A phenylalanine stands out from a helix of the target, a response regulator receiver domain-containing protein from the Rhizobium/Agrobacterium group. Helices 1 and 3 of a 70-residue minibinder close around its ring.

Target sequence: MFAPILLLEDQPFIALDLEEVLDESGHPNHVTFTTCVEASEWLEVNTPSLAIVDPRLSDGMCTVVVRRLSELAVPFIVYSGEGESLRAAEPAFASGHLLGKPALPDEMIAAVTRALNPV

Starting binder: NNNSSDEEVEEAKRQLRMAIVILRQRYGDEGDDVVELIESYLDNDELSAEEYRRLMIIVMDAIREMAARR

In silico complex, binder last:
Amino acid sequence: MFAPILLLEDQPFIALDLEEVLDESGHPNHVTFTTCVEASEWLEVNTPSLAIVDPRLSDGMCTVVVRRLSELAVPFIVYSGEGESLRAAEPAFASGHLLGKPALPDEMIAAVTRALNPV
Amino acid sequence: NNNSSDEEVEEAKRQLRMAIVILRQRYGDEGDDVVELIESYLDNDELSAEEYRRLMIIVMDAIREMAARR
């Protein structure tokens, strides 16, 4: 039994690149949302295996989403151009693994592998 | 009130500049024709939001085609 990887990304070329990196690395089961609201609604009835989260989408900061992911014990990668200043300003994101945009494919694959196989 | 069209154009340009980064990182020389196409649009200050939306579709499709060959 496997669950999809949740992608929160409203930049279309970044979303496409993430989806292609996941497909190439053997993770073809993924779902992408461009707003925090859509993701929150999806999480009411679904649990992903992992989330890759842009913390700031078109409808604002996705703090509610990452709080829900933490409640569900779902690992998440914070995929951001803002770096460590985000984690200081929004403690809910501190549980996530921070990865800077744009990541090289190998960096993204390593972060996904670590998240799915924690030690 | 025409600011929303200008904002749409500037957002499209930002997205297409990111597409150039992705094309160069992932596809190297294979992406050169697509990068050149994007750059030709970015060099023309008189293009409309509709023209940029059309380009974004073309570039997305081109990236999908290159990805499928891998």

That residue, target Phe13, shares its helix with nonpolar Leu16 and acidic Asp17, Glu20 and Glu24. Each design below mutates the template, meaning the best binder so far. All structures, and all gains, losses and ties, are computed estimates rather than measurements.

## Design 1

What do Q15F, L16M and R70K do together?

Prediction: Predicted affinity falls sharply. In the template, binder Gln15 lies against target Gln11, Pro12 and Phe13, binder Leu16 meets Phe13, and loop residue Arg70 grazes target Glu24. The mutant has no reliable placement, and no single mutation can be blamed.

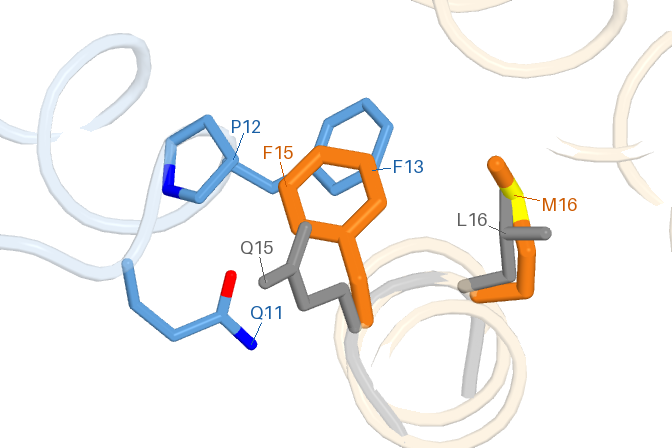
Q15F and L16M overlaid on the template pose, with old side chains gray, new ones orange, and target Gln11, Pro12 and Phe13 blue. In every panel, a dashed line is a polar contact in that particular model; the text follows the consensus of the predictions, so the two can differ.

## Design 2

How does A67V, in helix 3, fare?

Prediction: The calculation disfavors it. Binder Ala67 rests against target Glu20, which valine only brushes. A branched side chain may fit this spot less well.

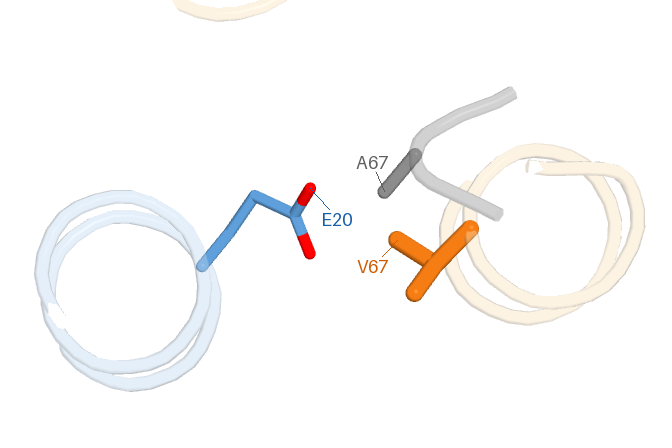
A67V beside target Glu20.

## Design 3

What follows from Q25W, R26F and M60V?

Prediction: The design is far less likely to bind, by the model, and its position becomes uncertain. Phenylalanine cannot replace binder Arg26's salt bridges to target Asp17 and Glu24, a plausible cause. However, the binder's Gln25, against target Leu104, and Met60, against target Pro12, Phe13 and Leu16, change too.

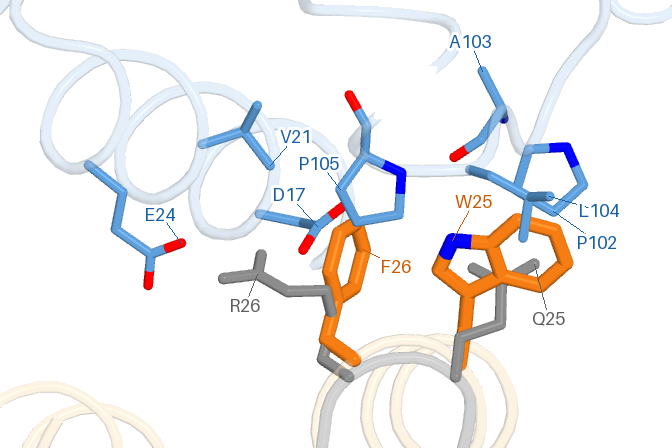
R26F and Q25W overlaid on the template pose, near target Asp17, Glu24 and Leu104.

## Design 4

Do Q15Y, V21K and I63E help or hurt?

Prediction: The predicted effect is strongly negative, and no dependable complex emerges. Binder Ile63 covers target Phe13 and Leu16, where burying a glutamate would probably be costly. Enlarging Gln15 or charging binder Val21, which skims target Pro102, may also contribute.

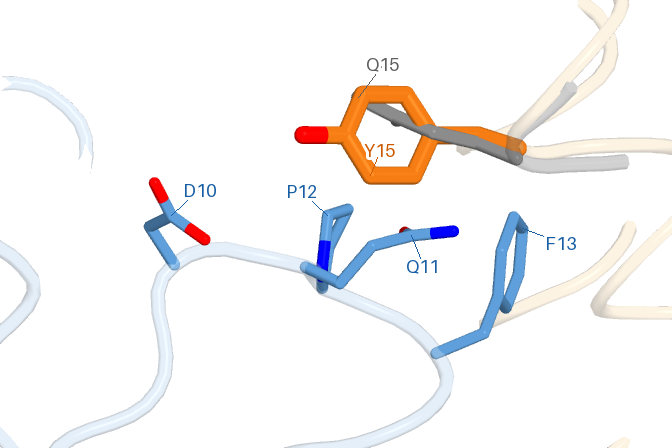
Q15Y overlaid on the template pose, near target Gln11, Pro12 and Phe13.

## Design 5

What happens with L16V, R26I and A67N?

Prediction: Predicted affinity decreases greatly, leaving no convincing arrangement. Isoleucine offers no charge to the target acids that pair with Arg26. That may explain the drop, though the side chains facing target Phe13 and Glu20 also change.

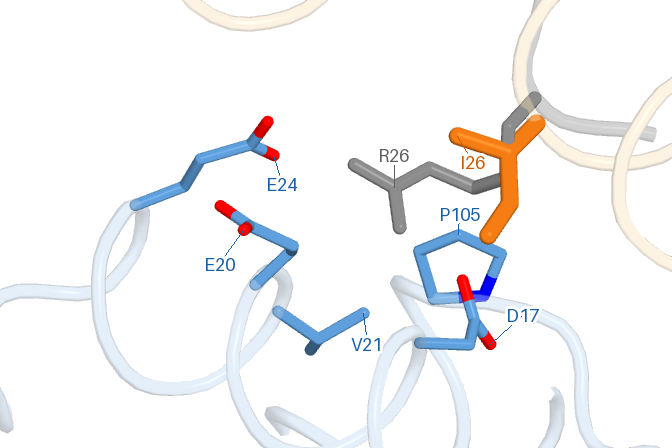
R26I overlaid on the template pose, near target Asp17, Glu24 and Pro105.

## Design 6

What does R64W do alone?

Prediction: The calculation strongly disfavors it. Binder Arg64, in helix 3, lies against target Leu16, but with tryptophan the binder cannot be placed reliably. Perhaps a rigid ring cannot fit where the flexible arginine does, or the charge matters.

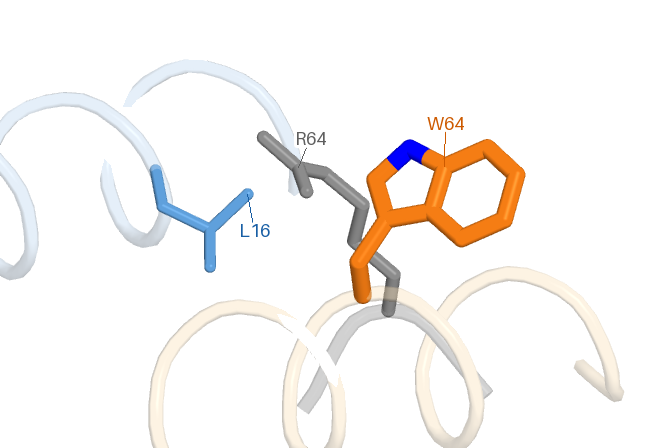
R64W beside target Leu16.

## Design 7

How do Q15N, A19R and R26H, all in helix 1, fare?

Prediction: Predicted affinity falls steeply, with no trustworthy pose. Binder Ala19 sits against target Phe13, where arginine may be too large, and mostly neutral histidine is unlikely to preserve Arg26's salt bridges. Neither effect is separated from the shortening of Gln15.

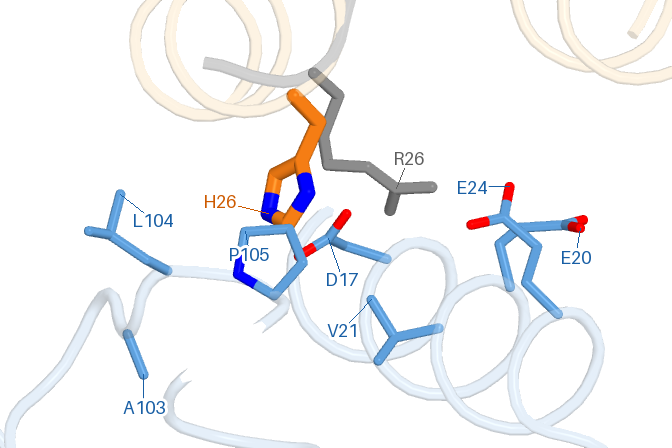
R26H overlaid on the template pose, near target Asp17, Glu20 and Glu24.

## Design 8

What is the effect of L16T, M56W and R70Y?

Prediction: Binding is much less likely, by the model, and the interface is unresolved. Binder Leu16 and Met56 approach target Phe13 from different helices, so shrinking one and enlarging the other may distort its pocket. The loop mutation's share is unknown.

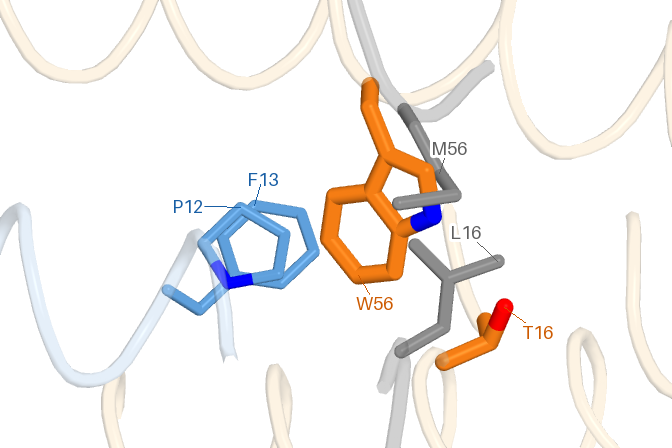
M56W and L16T overlaid on the template pose, near target Pro12 and Phe13.

## Design 9

Where do L16A, R26Y and A67V lead?

Prediction: Predicted affinity decreases sharply, without a credible docked structure. The binder gives up a leucine against target Phe13 and the charge of Arg26, while adding a valine already disfavored alone. All three could contribute.

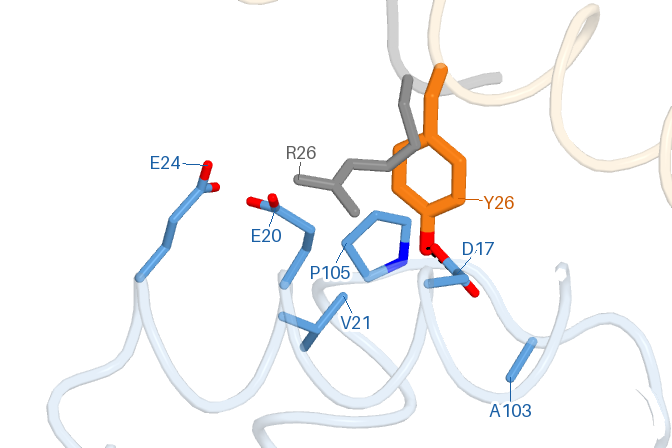
R26Y near target Asp17, Glu24 and Pro105.

## Design 10

How do L16E, V21T and Q25F compare with the template?

Prediction: The predicted effect is negative. Binder Phe25 reaches target Pro102 and Ala103 as well as Leu104, and Met56 picks up target Pro12. However, binder Thr21 has no stable contact, and Gln15 loses target Phe13. Binder Glu16 still meets that ring, where its charge may be unwelcome. Broader contact at one position does not guarantee a better design.

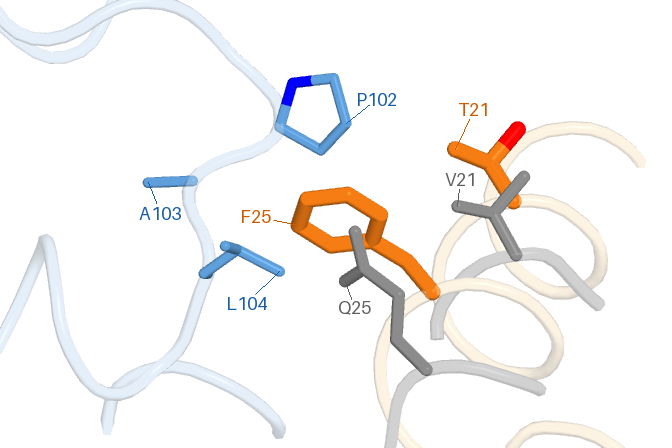
Q25F and V21T near target Pro102, Ala103 and Leu104.

## Design 11

What does M56K, in helix 3, do?

Prediction: Predicted affinity rises, and this design replaces the starting binder as the template. Lysine lies against target Phe13 as methionine did, presumably through its hydrocarbon stem. The contacts do not explain the gain.

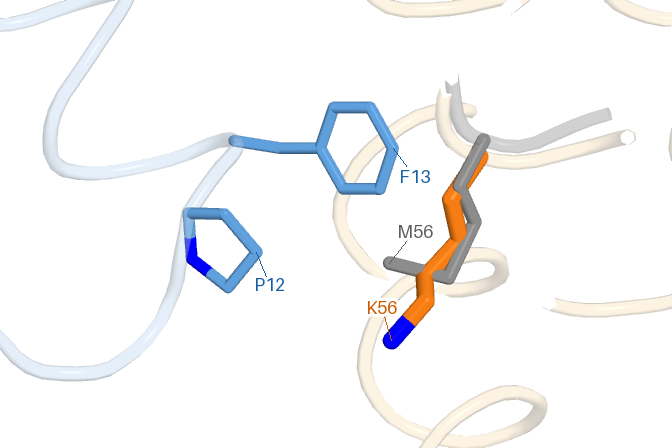
M56K beside target Pro12 and Phe13.

## Design 12

What follows from adding V59Y, M60F and A67V?

Prediction: The calculation heavily disfavors the combination and finds no reliable pose. Binder Val59 and Met60 both touch target Phe13, so aromatic replacements may crowd it. A67V may add its own penalty.

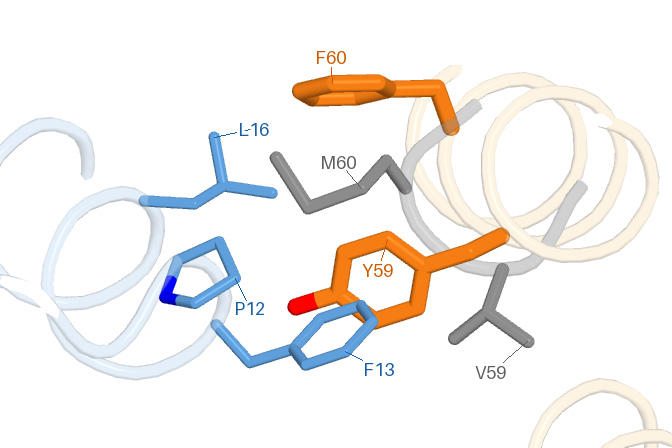
M60F and V59Y overlaid on the template pose, near target Pro12, Phe13 and Leu16.

## Design 13

Does A67N help or hurt?

Prediction: The design is less likely to bind, by the model, although asparagine keeps alanine's contact with target Glu20. Both a polar and a nonpolar replacement lose here, suggesting that small size matters.

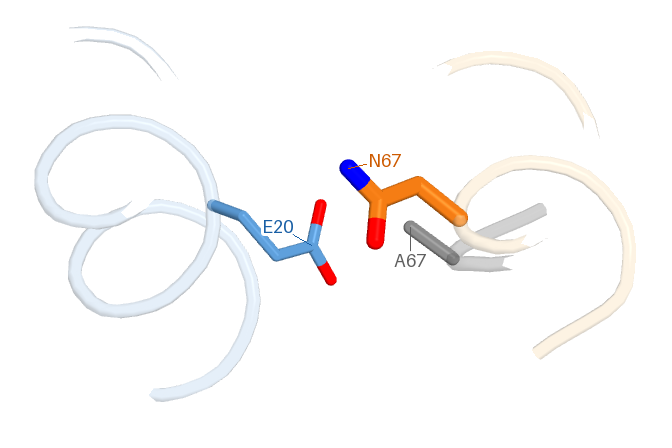
A67N beside target Glu20.

## Design 14

What happens with Q25M, M60L and I63M?

Prediction: Predicted affinity increases, and all three join Lys56 in the template. Where Gln25 met target Leu104, Met25 also spans Pro102 and Ala103, a nonpolar loop that plausibly suits methionine. Binder Leu60 retains target Pro12, Phe13 and Leu16, and Met63 retains the latter two. The gain could come from wider loop coverage, a closer fit around Phe13, or both.

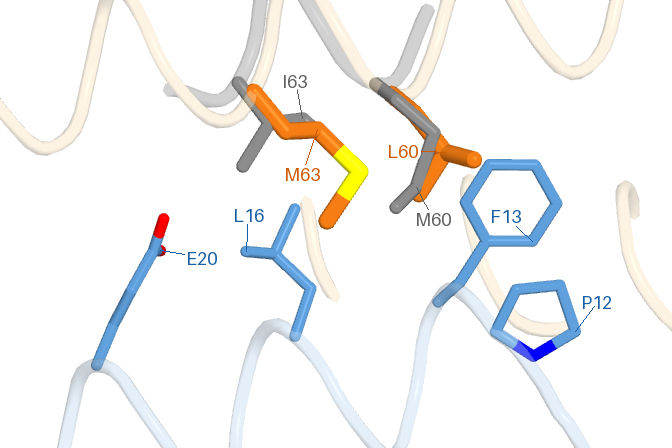
M60L and I63M near target Pro12, Phe13 and Leu16.

## Design 15

How does K56I fare?

Prediction: Predicted affinity is about unchanged, so the template keeps Lys56. Isoleucine also contacts target Phe13, and the tie suggests that position 56 does not need a positive charge.

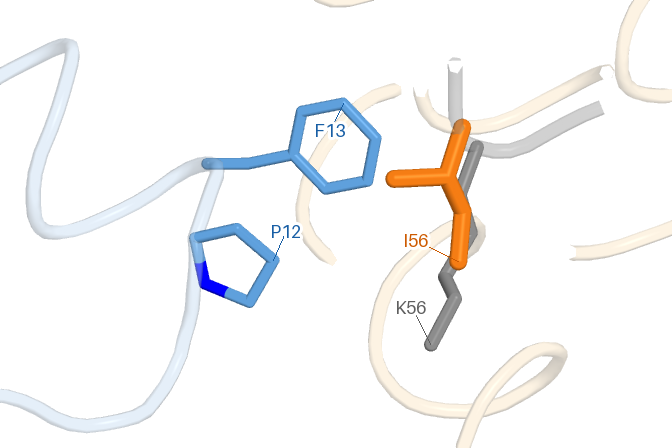
K56I beside target Pro12 and Phe13.

## Design 16

What do M25L, R26A and L60R do together?

Prediction: The predicted effect is strongly negative, with no dependable placement. Alanine removes Arg26's salt bridges, while Arg60 would bring charge to nonpolar target Pro12, Phe13 and Leu16. Either could be costly, as could replacing Met25 along the target loop.

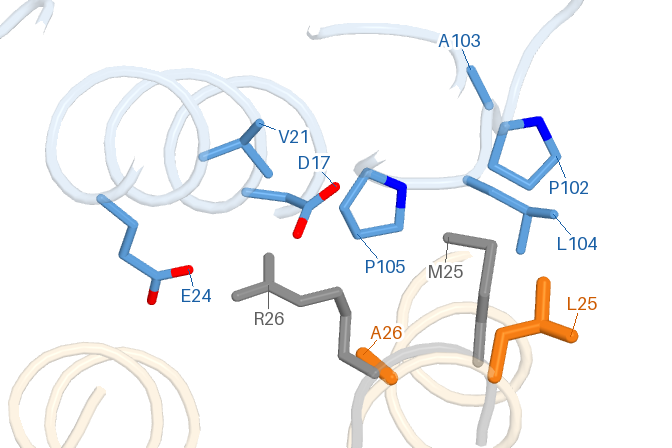
R26A and M25L overlaid on the template pose, near target Asp17, Glu24 and Leu104.

## Design 17

What does Q15N do alone?

Prediction: The predicted effect is roughly neutral, and the template keeps Gln15. The shorter amide loses target Pro12 but preserves the backbone hydrogen bond to Gln11 and the packing against Gln11 and Phe13. This hints that design 7 suffers mainly from its other mutations.

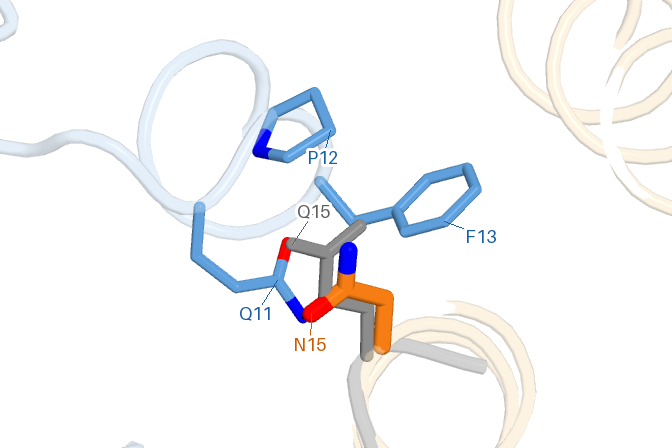
Q15N near target Gln11, Pro12 and Phe13.

## What the target wants

The best binder is design 14, which carries Q25M, M56K, M60L and I63M. It is far more likely to bind than the starting design, by the model, and its interface is confidently predicted.

Final binder: NNNSSDEEVEEAKRQLRMAIVILRMRYGDEGDDVVELIESYLDNDELSAEEYRRLKIIVLDAMREMAARR

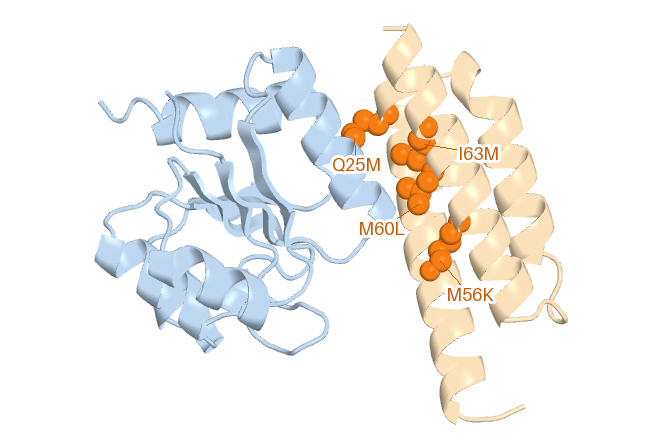
The final complex, with the target pale blue, the binder pale orange, and side chains that differ from the start as orange spheres.

The predictions favor a largely aliphatic pocket around target Phe13, built from binder Leu16, Ala19 and Ile22 on helix 1 and Val59, Leu60 and Met63 on helix 3. Alongside these, position 56 accepts lysine or isoleucine, and position 15 accepts glutamine or asparagine. Nonpolar binder Met18, Val21 and Met25 cover target Pro102, with Met25 extending to Leu104.

The calculation also favors keeping arginine at binder position 64, against target Leu16, and a small alanine at 67, against target Glu20. Binder Arg26 appears worth keeping for its salt bridges to Asp17 and Glu24: every design lacking it fares far worse, although it is never changed alone. The predictions argue against tryptophan at 64, larger residues at 67 and, on the weaker evidence of combined mutations, new aromatic rings around Phe13 or charges at binder positions 16, 19, 60 and 63.